The target was a JetD domain-containing protein of the Wadjet anti-phage system from Micrococcaceae, possibly a single domain of it.

Target sequence: MSCGSEGRLIGKGGKTPASFPWIRDAPVLVYWGDMDCDGYEILDGYRADFGRDIESILMGPEAYEAYEVFGTELDQTGRVLQPGKPRPVETLRAEERMVYLRLLDPQHTGHRRVEQERIPLARALEKVELVRRRLDRCEIFGP

Starting binder sequence: MKKPKIVFFFEFYGSSGSRYVVAIAINDDSVEIPPPTEEDLKEFKKNPKARKRAKEFVKGLKQ

Here is the predicted structure of the unmutated complex.
């Protein structure tokens, strides 16, 4: 049926989402990454690459509290996930930064990685639908 | 393809640790998805869980 049933795979071969005009020029960008230090640093990097804000879903404190139980303590090589060194992450919203800083805290006792793949897909679909509804309300006010 | 109103993108990691990003175009009344390239299909074969998740997400958005 549709060739695009899986979406477009990007980010391989040195290309970034910002290099694709249909992505770069879209009125709204929505990102869903892992709740780990790298995920927030990547989000910050995307906002810098695009030169604009990006909506994140399921990367705030509410999602972390709800889904931390599905988290992991070990990386893919079996080593304990370390907090890492803080980065400036200047573009993070307050709620994103709250989780990022918690994961960097050496005293933090929860899981340092909650992979987005471990969160029920229905929750992400709900969040994307809320974003769509906000766009409809904004169109009412016009330029 | 219509110009999308929303582009949703998410990441997954392949068996070699490589990071991949899947992007989905969304508009007012439908989900329109750019066709995968040959390279995309090769990488999806290496990552069947990611492929399955992308298909499920697209299917859910269309309903």
């Amino acid at each position: 049926m549709s060739c695009g049933s899986e979406g477009r795979l990007i980010g391989k071969g040195g290309k970034t989402p910002a290099s694709f005009p249909w992505i770069r020029d879209a009125p709204v960008l929505v990102y869903w990454g892992d709740m780990d230090c790298d995920g927030y640093e990547i989000l910050d990097g995307y906002r810098a690459d695009f030169g604009r804000d990006i909506e994140s879903i399921l990367m705030g404190p509410e999602a972390y509290e709800a889904y931390e139980v599905f988290g992991t303590e070990l990386d893919q090589t079996g080593r304990v996930l370390q907090p890492g060194k803080p980065r400036p992450v200047e573009t993070l919203r307050a709620e994103e930064r709250m989780v990022y800083l918690r994961l960097l805290d050496p005293q933090h006792t929860g899981h340092r990685r909650v992979e987005q793949e471990r969160i029920p897909l229905a929750r992400a679909l709900e969040k994307v639908e809320l974003v769509r509804r906000r766009l409809d309300r904004c169109e009412i006010f016009g330029p | 393809m219509k110009k999308p109103k929303i582009v949703f993108f998410f990441e997954f990691y392949g068996s070699s640790g490589s990071r991949y990003v899947v992007a989905i175009a969304i508009n007012d009344d439908s989900v329109e998805i750019p066709p995968p390239t040959e390279e995309d299909l090769k990488e999806f074969k290496k990552n069947p869980k990611a492929r399955k998740r992308a298909k499920e997400f697209v299917k859910g958005l269309k309903q």

The site centred on target strand V28–W32, which paired with the first strand of the 63-residue minibinder. Flanking it were the target's N-terminal loop, W22 and a largely hydrophobic helical face running from L121 to L135. All structures and binding outcomes here are computer predictions, not measurements. Each round changed the running best and was compared with it.

## Round 1: P35L

Binder loop residue P35 rested against target C3. P35L was predicted to boost binding and became the running best. The leucine only grazed target R8, so the contacts did not explain the gain; removing proline may have freed the loop.

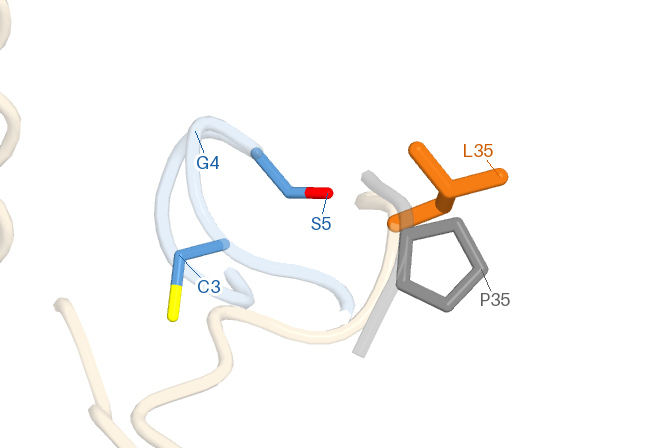
P35L near target C3, G4 and S5, with the old side chain gray, the new one orange and target residues blue. In every panel, a dashed line is a polar contact in that particular model; the text goes by what most predictions agree on, which may be fewer bonds.

## Round 2: R53N

R53, in the binder's second helix, contacted target W32 and E117 and hydrogen-bonded to the backbone of Q116 and I119. R53N left predicted binding about the same and was not kept. Asparagine gave up those contacts for one with target L121, suggesting that the arginine's bonds brought little net benefit.

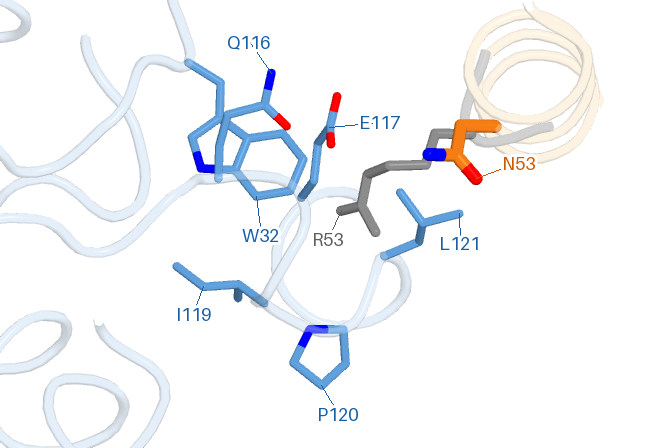
R53N near target W32, Q116, E117, I119 and L121.

## Round 3: V31L+L61A

V31, in the binder's third strand, brushed target S2. Binder L61, in the second helix, lay against target L125 and V128, with a backbone hydrogen bond to R132. V31L+L61A was expected to be a much weaker binder and was discarded. Neither new residue held a steady target contact. Lost hydrophobic packing at 61 was a plausible cause, though V31L could have contributed.

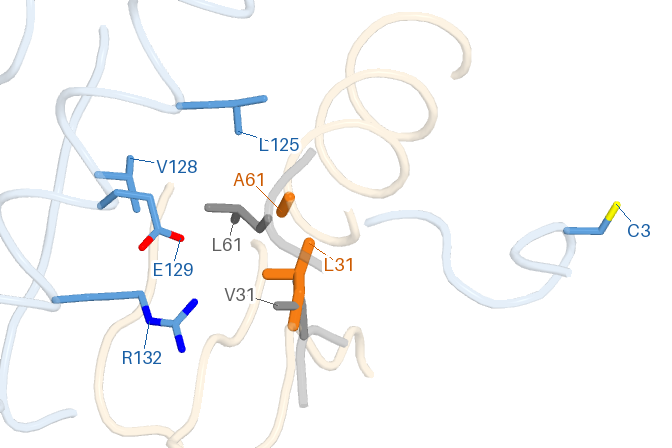
V31L+L61A near target C3, L125, V128 and R132.

## Round 4: F9M+S15P+F57L

Binder F9, in the first strand, contacted target P17, V30, Y31, Y46 and I54. The binder's loop residue S15 had no steady partner, and its helical F57 met target L121, A124 and L125. The F9M+S15P+F57L variant was predicted to bind more tightly and was carried forward.

The pose shifted. M9 kept target P17 and the backbone bonds to V30 and W32, binder L57 kept target L121, and binder P15 stayed unengaged. New backbone bonds joined binder E11 to target W32 and binder V21 to target R8. Slimmer side chains may have allowed closer strand pairing, but no change was tested alone.

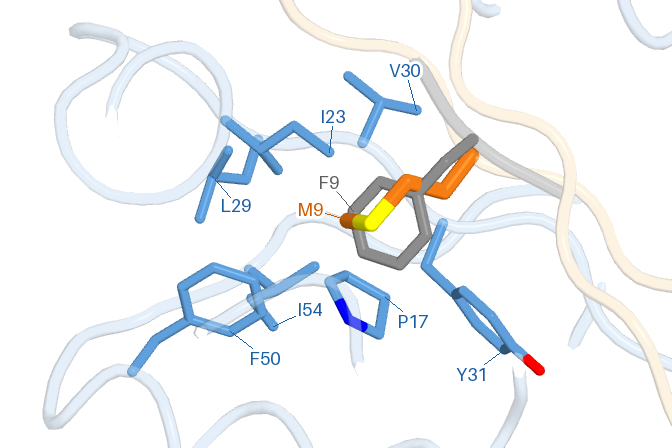
F9M near target P17, V30, Y31, F50 and I54.

## Round 5: A23L+P34E

Binder A23 and P34, in the second and third strands, both touched target W22. Together, A23L+P34E were predicted to boost binding, giving a new running best. The pose moved again, and binder L23 reached target I10 and I23. Binder E34 contacted target I10 and W22 and formed a salt bridge with R8. Added hydrophobic bulk, the charge pair or both may have helped.

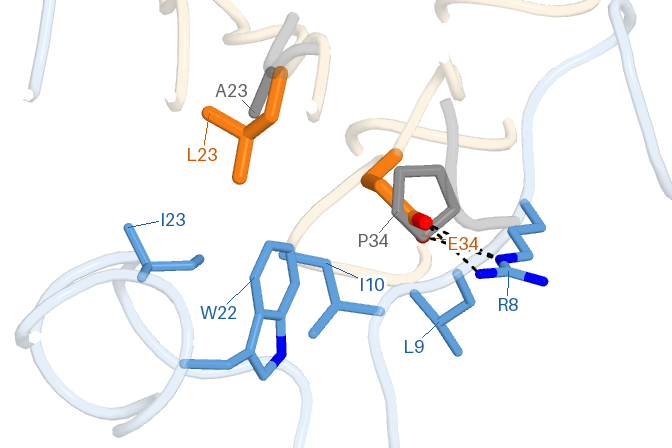
A23L+P34E near target R8, I10, W22 and I23, with the old binder laid onto the new pose.

## Round 6: F44Y+R53T

F44, in the binder's first helix, lightly touched target E6. Binder R53 contacted target E117 and bonded to the backbone of Q116, E117 and I119. With F44Y+R53T, predicted binding was essentially unchanged, and the running best stood. Binder Y44 remained peripheral and T53 merely skimmed target L121, again suggesting that arginine was dispensable.

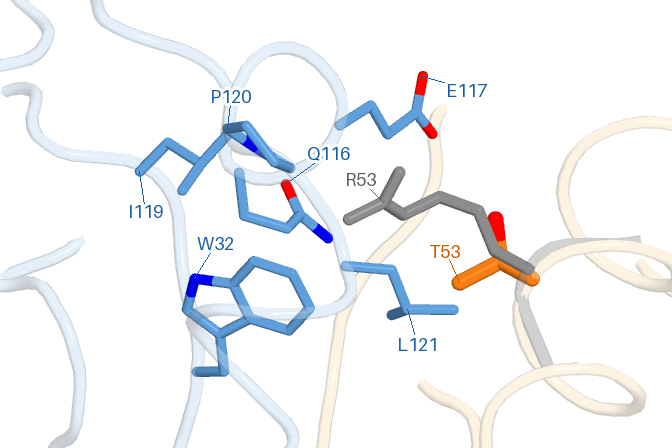
R53T near target Q116, E117, I119 and L121.

## Round 7: E38K+R53N

E38, in the binder's first helix, lay against target L9, while binder R53 still bonded to the target backbone around E117. E38K+R53N was expected to be a stronger binder and was adopted. Binder K38 retained target L9, binder N53 met target L121, and binder P36 gained a backbone bond to target G14. The neutral result for R53N in round 2 pointed toward E38K, but the binder had since changed, so the credit was uncertain.

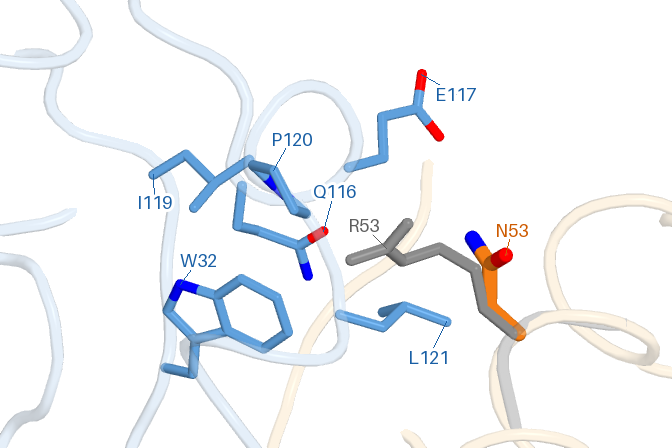
R53N near target W32, Q116, E117 and L121.

## Round 8: P36R

Binder loop residue P36 touched target P17 and made a backbone bond with G14. P36R was predicted to diminish binding and was dropped. Arginine kept the P17 contact but lost the bond, and neighbouring binder L35 and T37 lost packing against target R8 and K15, respectively. Proline's rigidity probably held this loop in a shape that fitted the target.

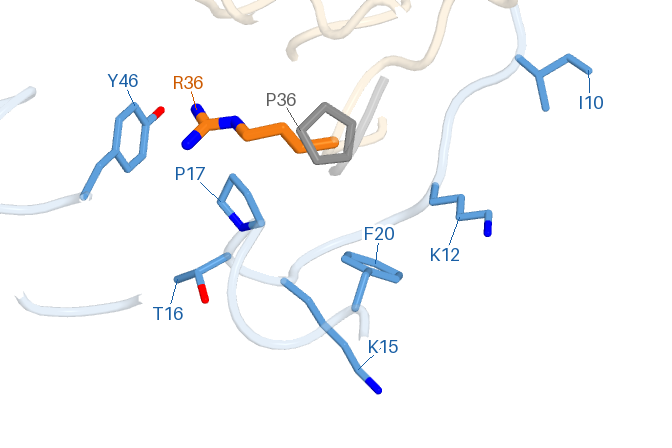
P36R near target I10, K15, T16 and P17.

## Round 9: I6K+Y13F+V21I

In the binder's first strand, I6 contacted target V131, R132 and L135, while Y13 hydrogen-bonded to target D34 and R113 and touched Q76 and E115. Binder V21, in the second strand, grazed target P17 and Y46. I6K+Y13F+V21I was predicted to bind far more weakly and was rejected. No reliable binding arrangement emerged, so new contacts could not be assigned. Placing a charge against a hydrophobic patch and removing the tyrosine hydroxyl were both plausible causes.

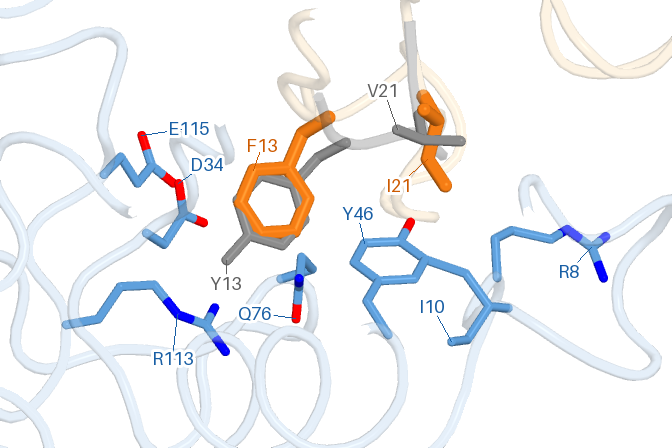
Y13F+V21I near target D34, Y46, Q76, R113 and E115.

## Round 10: M1I+K5Y+L61G

Binder M1, at the N-terminus, touched target W22. Binder K5, in the first strand, paired with target V28, contacted L135 and formed a salt bridge with E139. Binder L61 still covered target L125 and V128. A large drop in binding was predicted for M1I+K5Y+L61G, which was not retained. Binder I1 kept target W22, but Y5 lost the salt bridge and G61 only brushed target R132. The lost charge pair and the lost leucine packing may both have mattered.

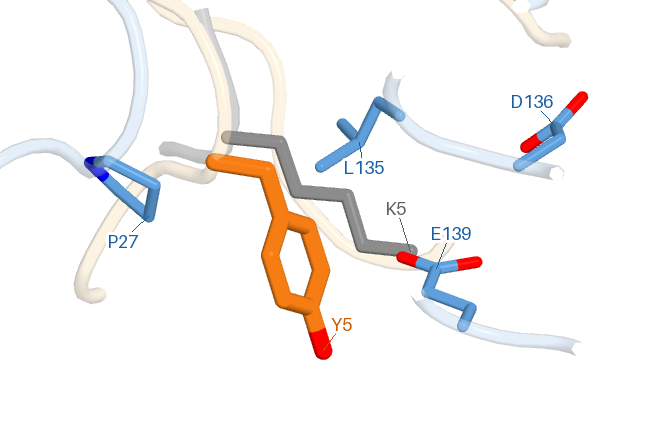
K5Y near target P27, L135, D136 and E139.

## Round 11: M1W+I33T

Binder M1 rested on target W22, and binder I33, in the third strand, touched target G7 and made a backbone bond with R8. M1W+I33T was expected to bind about as well as the running best, which stayed in place. Both new residues preserved these contacts. Position 33 may have been tolerant because its hydrogen bond came from the backbone and threonine retained a branched shape.

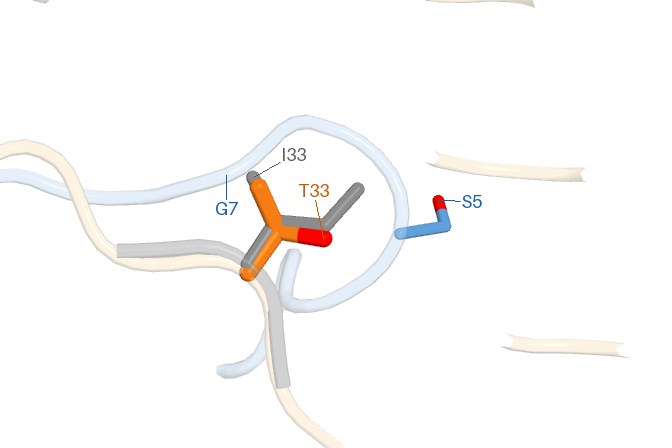
I33T near target S5 and G7.

## Round 12: V21A+L57V

Binder V21 lightly touched target P17 and Y46, and binder L57 now lay against target L121 and L125. The V21A+L57V design was predicted to bind more weakly and was set aside. The pose shifted, binder A21 only skimmed target Y46, and binder V57 lost target L125. Valine may have been too short to span the helical patch, although V21A confounded that reading.

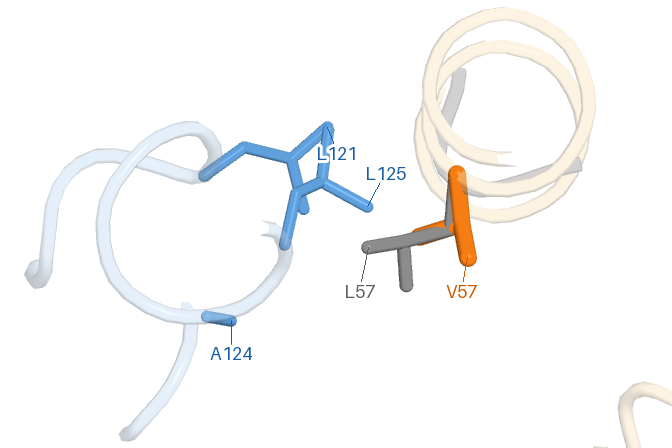
L57V near target L121, A124 and L125.

## Round 13: K5P+I6A

Binder K5 made a backbone bond with target V28 and a salt bridge with E139, while binder I6 contacted target V131, R132 and L135. K5P+I6A was predicted to diminish binding greatly and was discarded. Binder P5 lost both bonds, and A6 touched only target V28. Proline lacks the backbone NH used in strand pairing, and alanine was probably too small to reach the target helix.

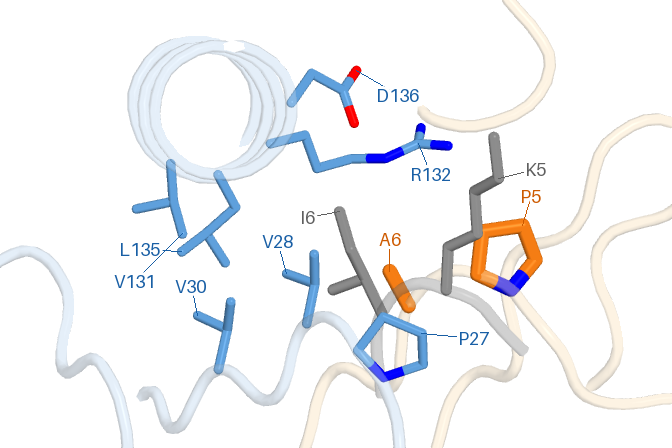
K5P+I6A near target V28, V131, R132 and L135.

## Round 14: V21A+I26M+G60S

In the binder's second strand, V21 grazed target P17 and Y46, and I26 lay against target R132. Binder G60, in the second helix, skimmed target L125. V21A+I26M+G60S was expected to be a far weaker binder and was not kept. Binder A21 had no steady partner, M26 loosened from target R132, and S60 touched the target only lightly. These small differences hardly explained the drop; altered packing within the binder was possible.

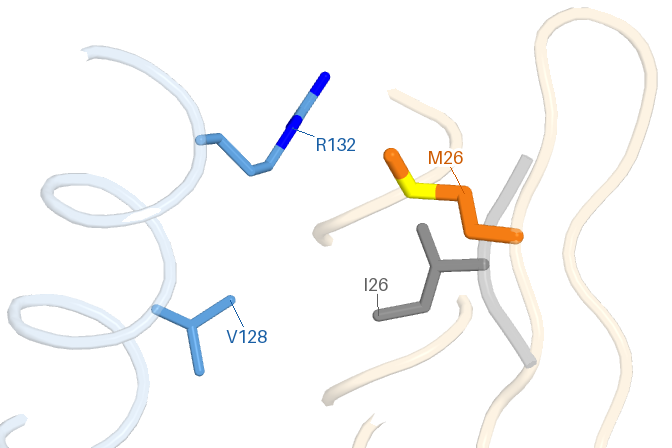
I26M near target V128 and R132.

## Round 15: K49R

K49, in the binder's second helix, contacted target E117. K49R made little difference to predicted binding, so lysine stayed. Arginine formed a salt bridge with E117, whose benefit may have been offset by the cost of displacing water.

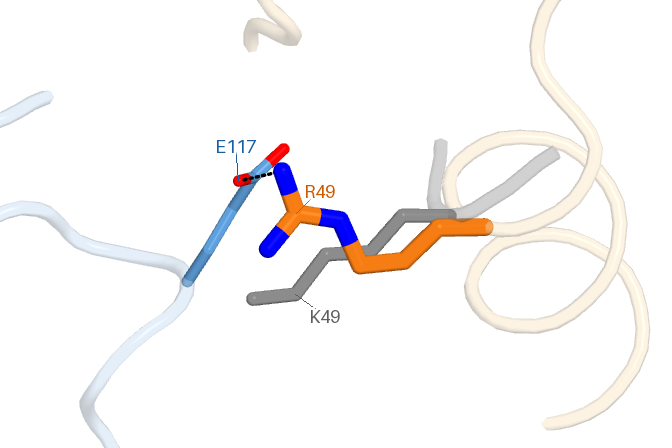
K49R beside target E117.

## Round 16: P4G+E11S

Binder loop residue P4 rested on target W22. Binder E11, in the first strand, hydrogen-bonded to target Y31, touched I42 and bonded through its backbone to Q116. Much weaker binding was predicted for P4G+E11S, and it was rejected. Binder G4 lost target W22, and S11 kept only the backbone bond. Lost packing, the missing Y31 bond and glycine's flexibility could each have contributed.

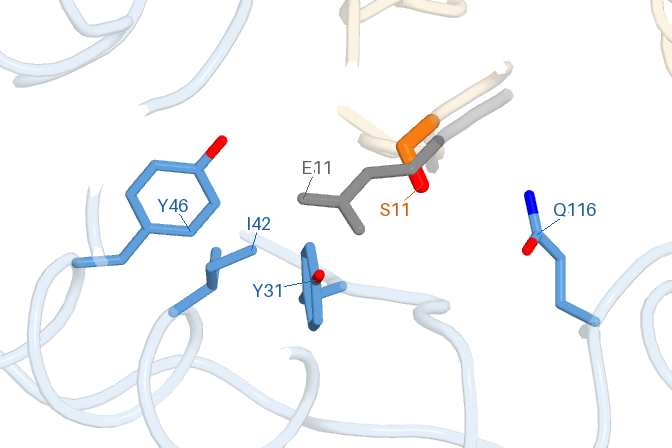
E11S near target Y31, I42, Y46 and Q116.

## Round 17: F10Y+L35F+L61H

Binder F10, in the first strand, contacted target W32. Binder L35 touched target G7 and R8, with backbone bonds to R8 and I10. Binder L61 covered target L125 and V128 and bonded through its backbone to R132. F10Y+L35F+L61H was predicted to bind much more weakly and was dropped. The new residues kept these contacts except the R132 bond. Polar groups at 10 and 61 may have suited their hydrophobic partners poorly, but no change was isolated.

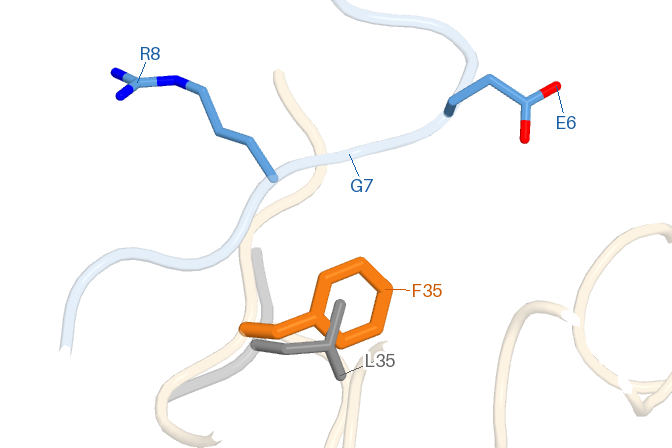
L35F near target E6, G7 and R8.

## Final design and site preferences

The overall best came from round 7 and carried F9M+S15P+A23L+P34E+P35L+E38K+R53N+F57L. It was predicted to bind far more tightly than the start, with a confidently modelled interface.

Final binder sequence: MKKPKIVFMFEFYGPSGSRYVVLIAINDDSVEIELPTKEDLKEFKKNPKARKNAKELVKGLKQ

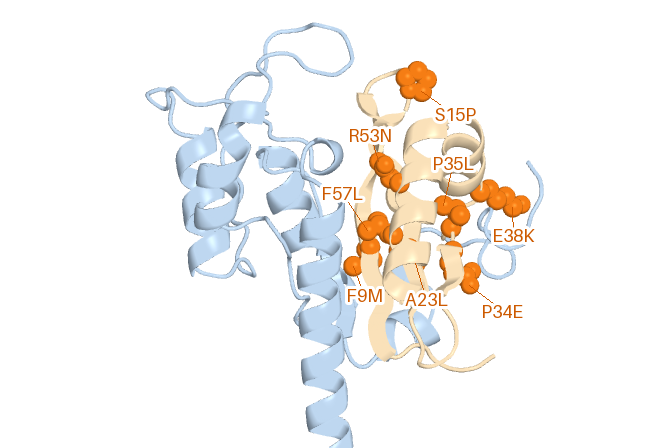
The final complex, with the target pale blue, the binder pale orange and side chains that differ from the start as orange spheres.

The predictions favored backbone pairing in two places: binder positions 5, 7 and 9 with target V28–W32, and binder 33, 35 and 36 with target R8, I10 and G14. The latter segment did better with leucine than proline at 35, and with proline than arginine at 36.

They also favored hydrophobic cover of the target's L121–L135 face by binder I6, L57 and L61, alongside binder M9 near target Y31 and binder L23 against target I23. Binder K5, E11 and Y13 supplied polar partners for target E139, Y31 and D34/R113, respectively. Binder positions 1, 33, 44, 49 and 53 tolerated the substitutions tried.

The predictions argued against proline at binder position 5, small or polar residues at 6 and 61, and shortening at 4, 11 or 21, or below leucine at 57. These warnings came from combined changes, so each position's share remained uncertain.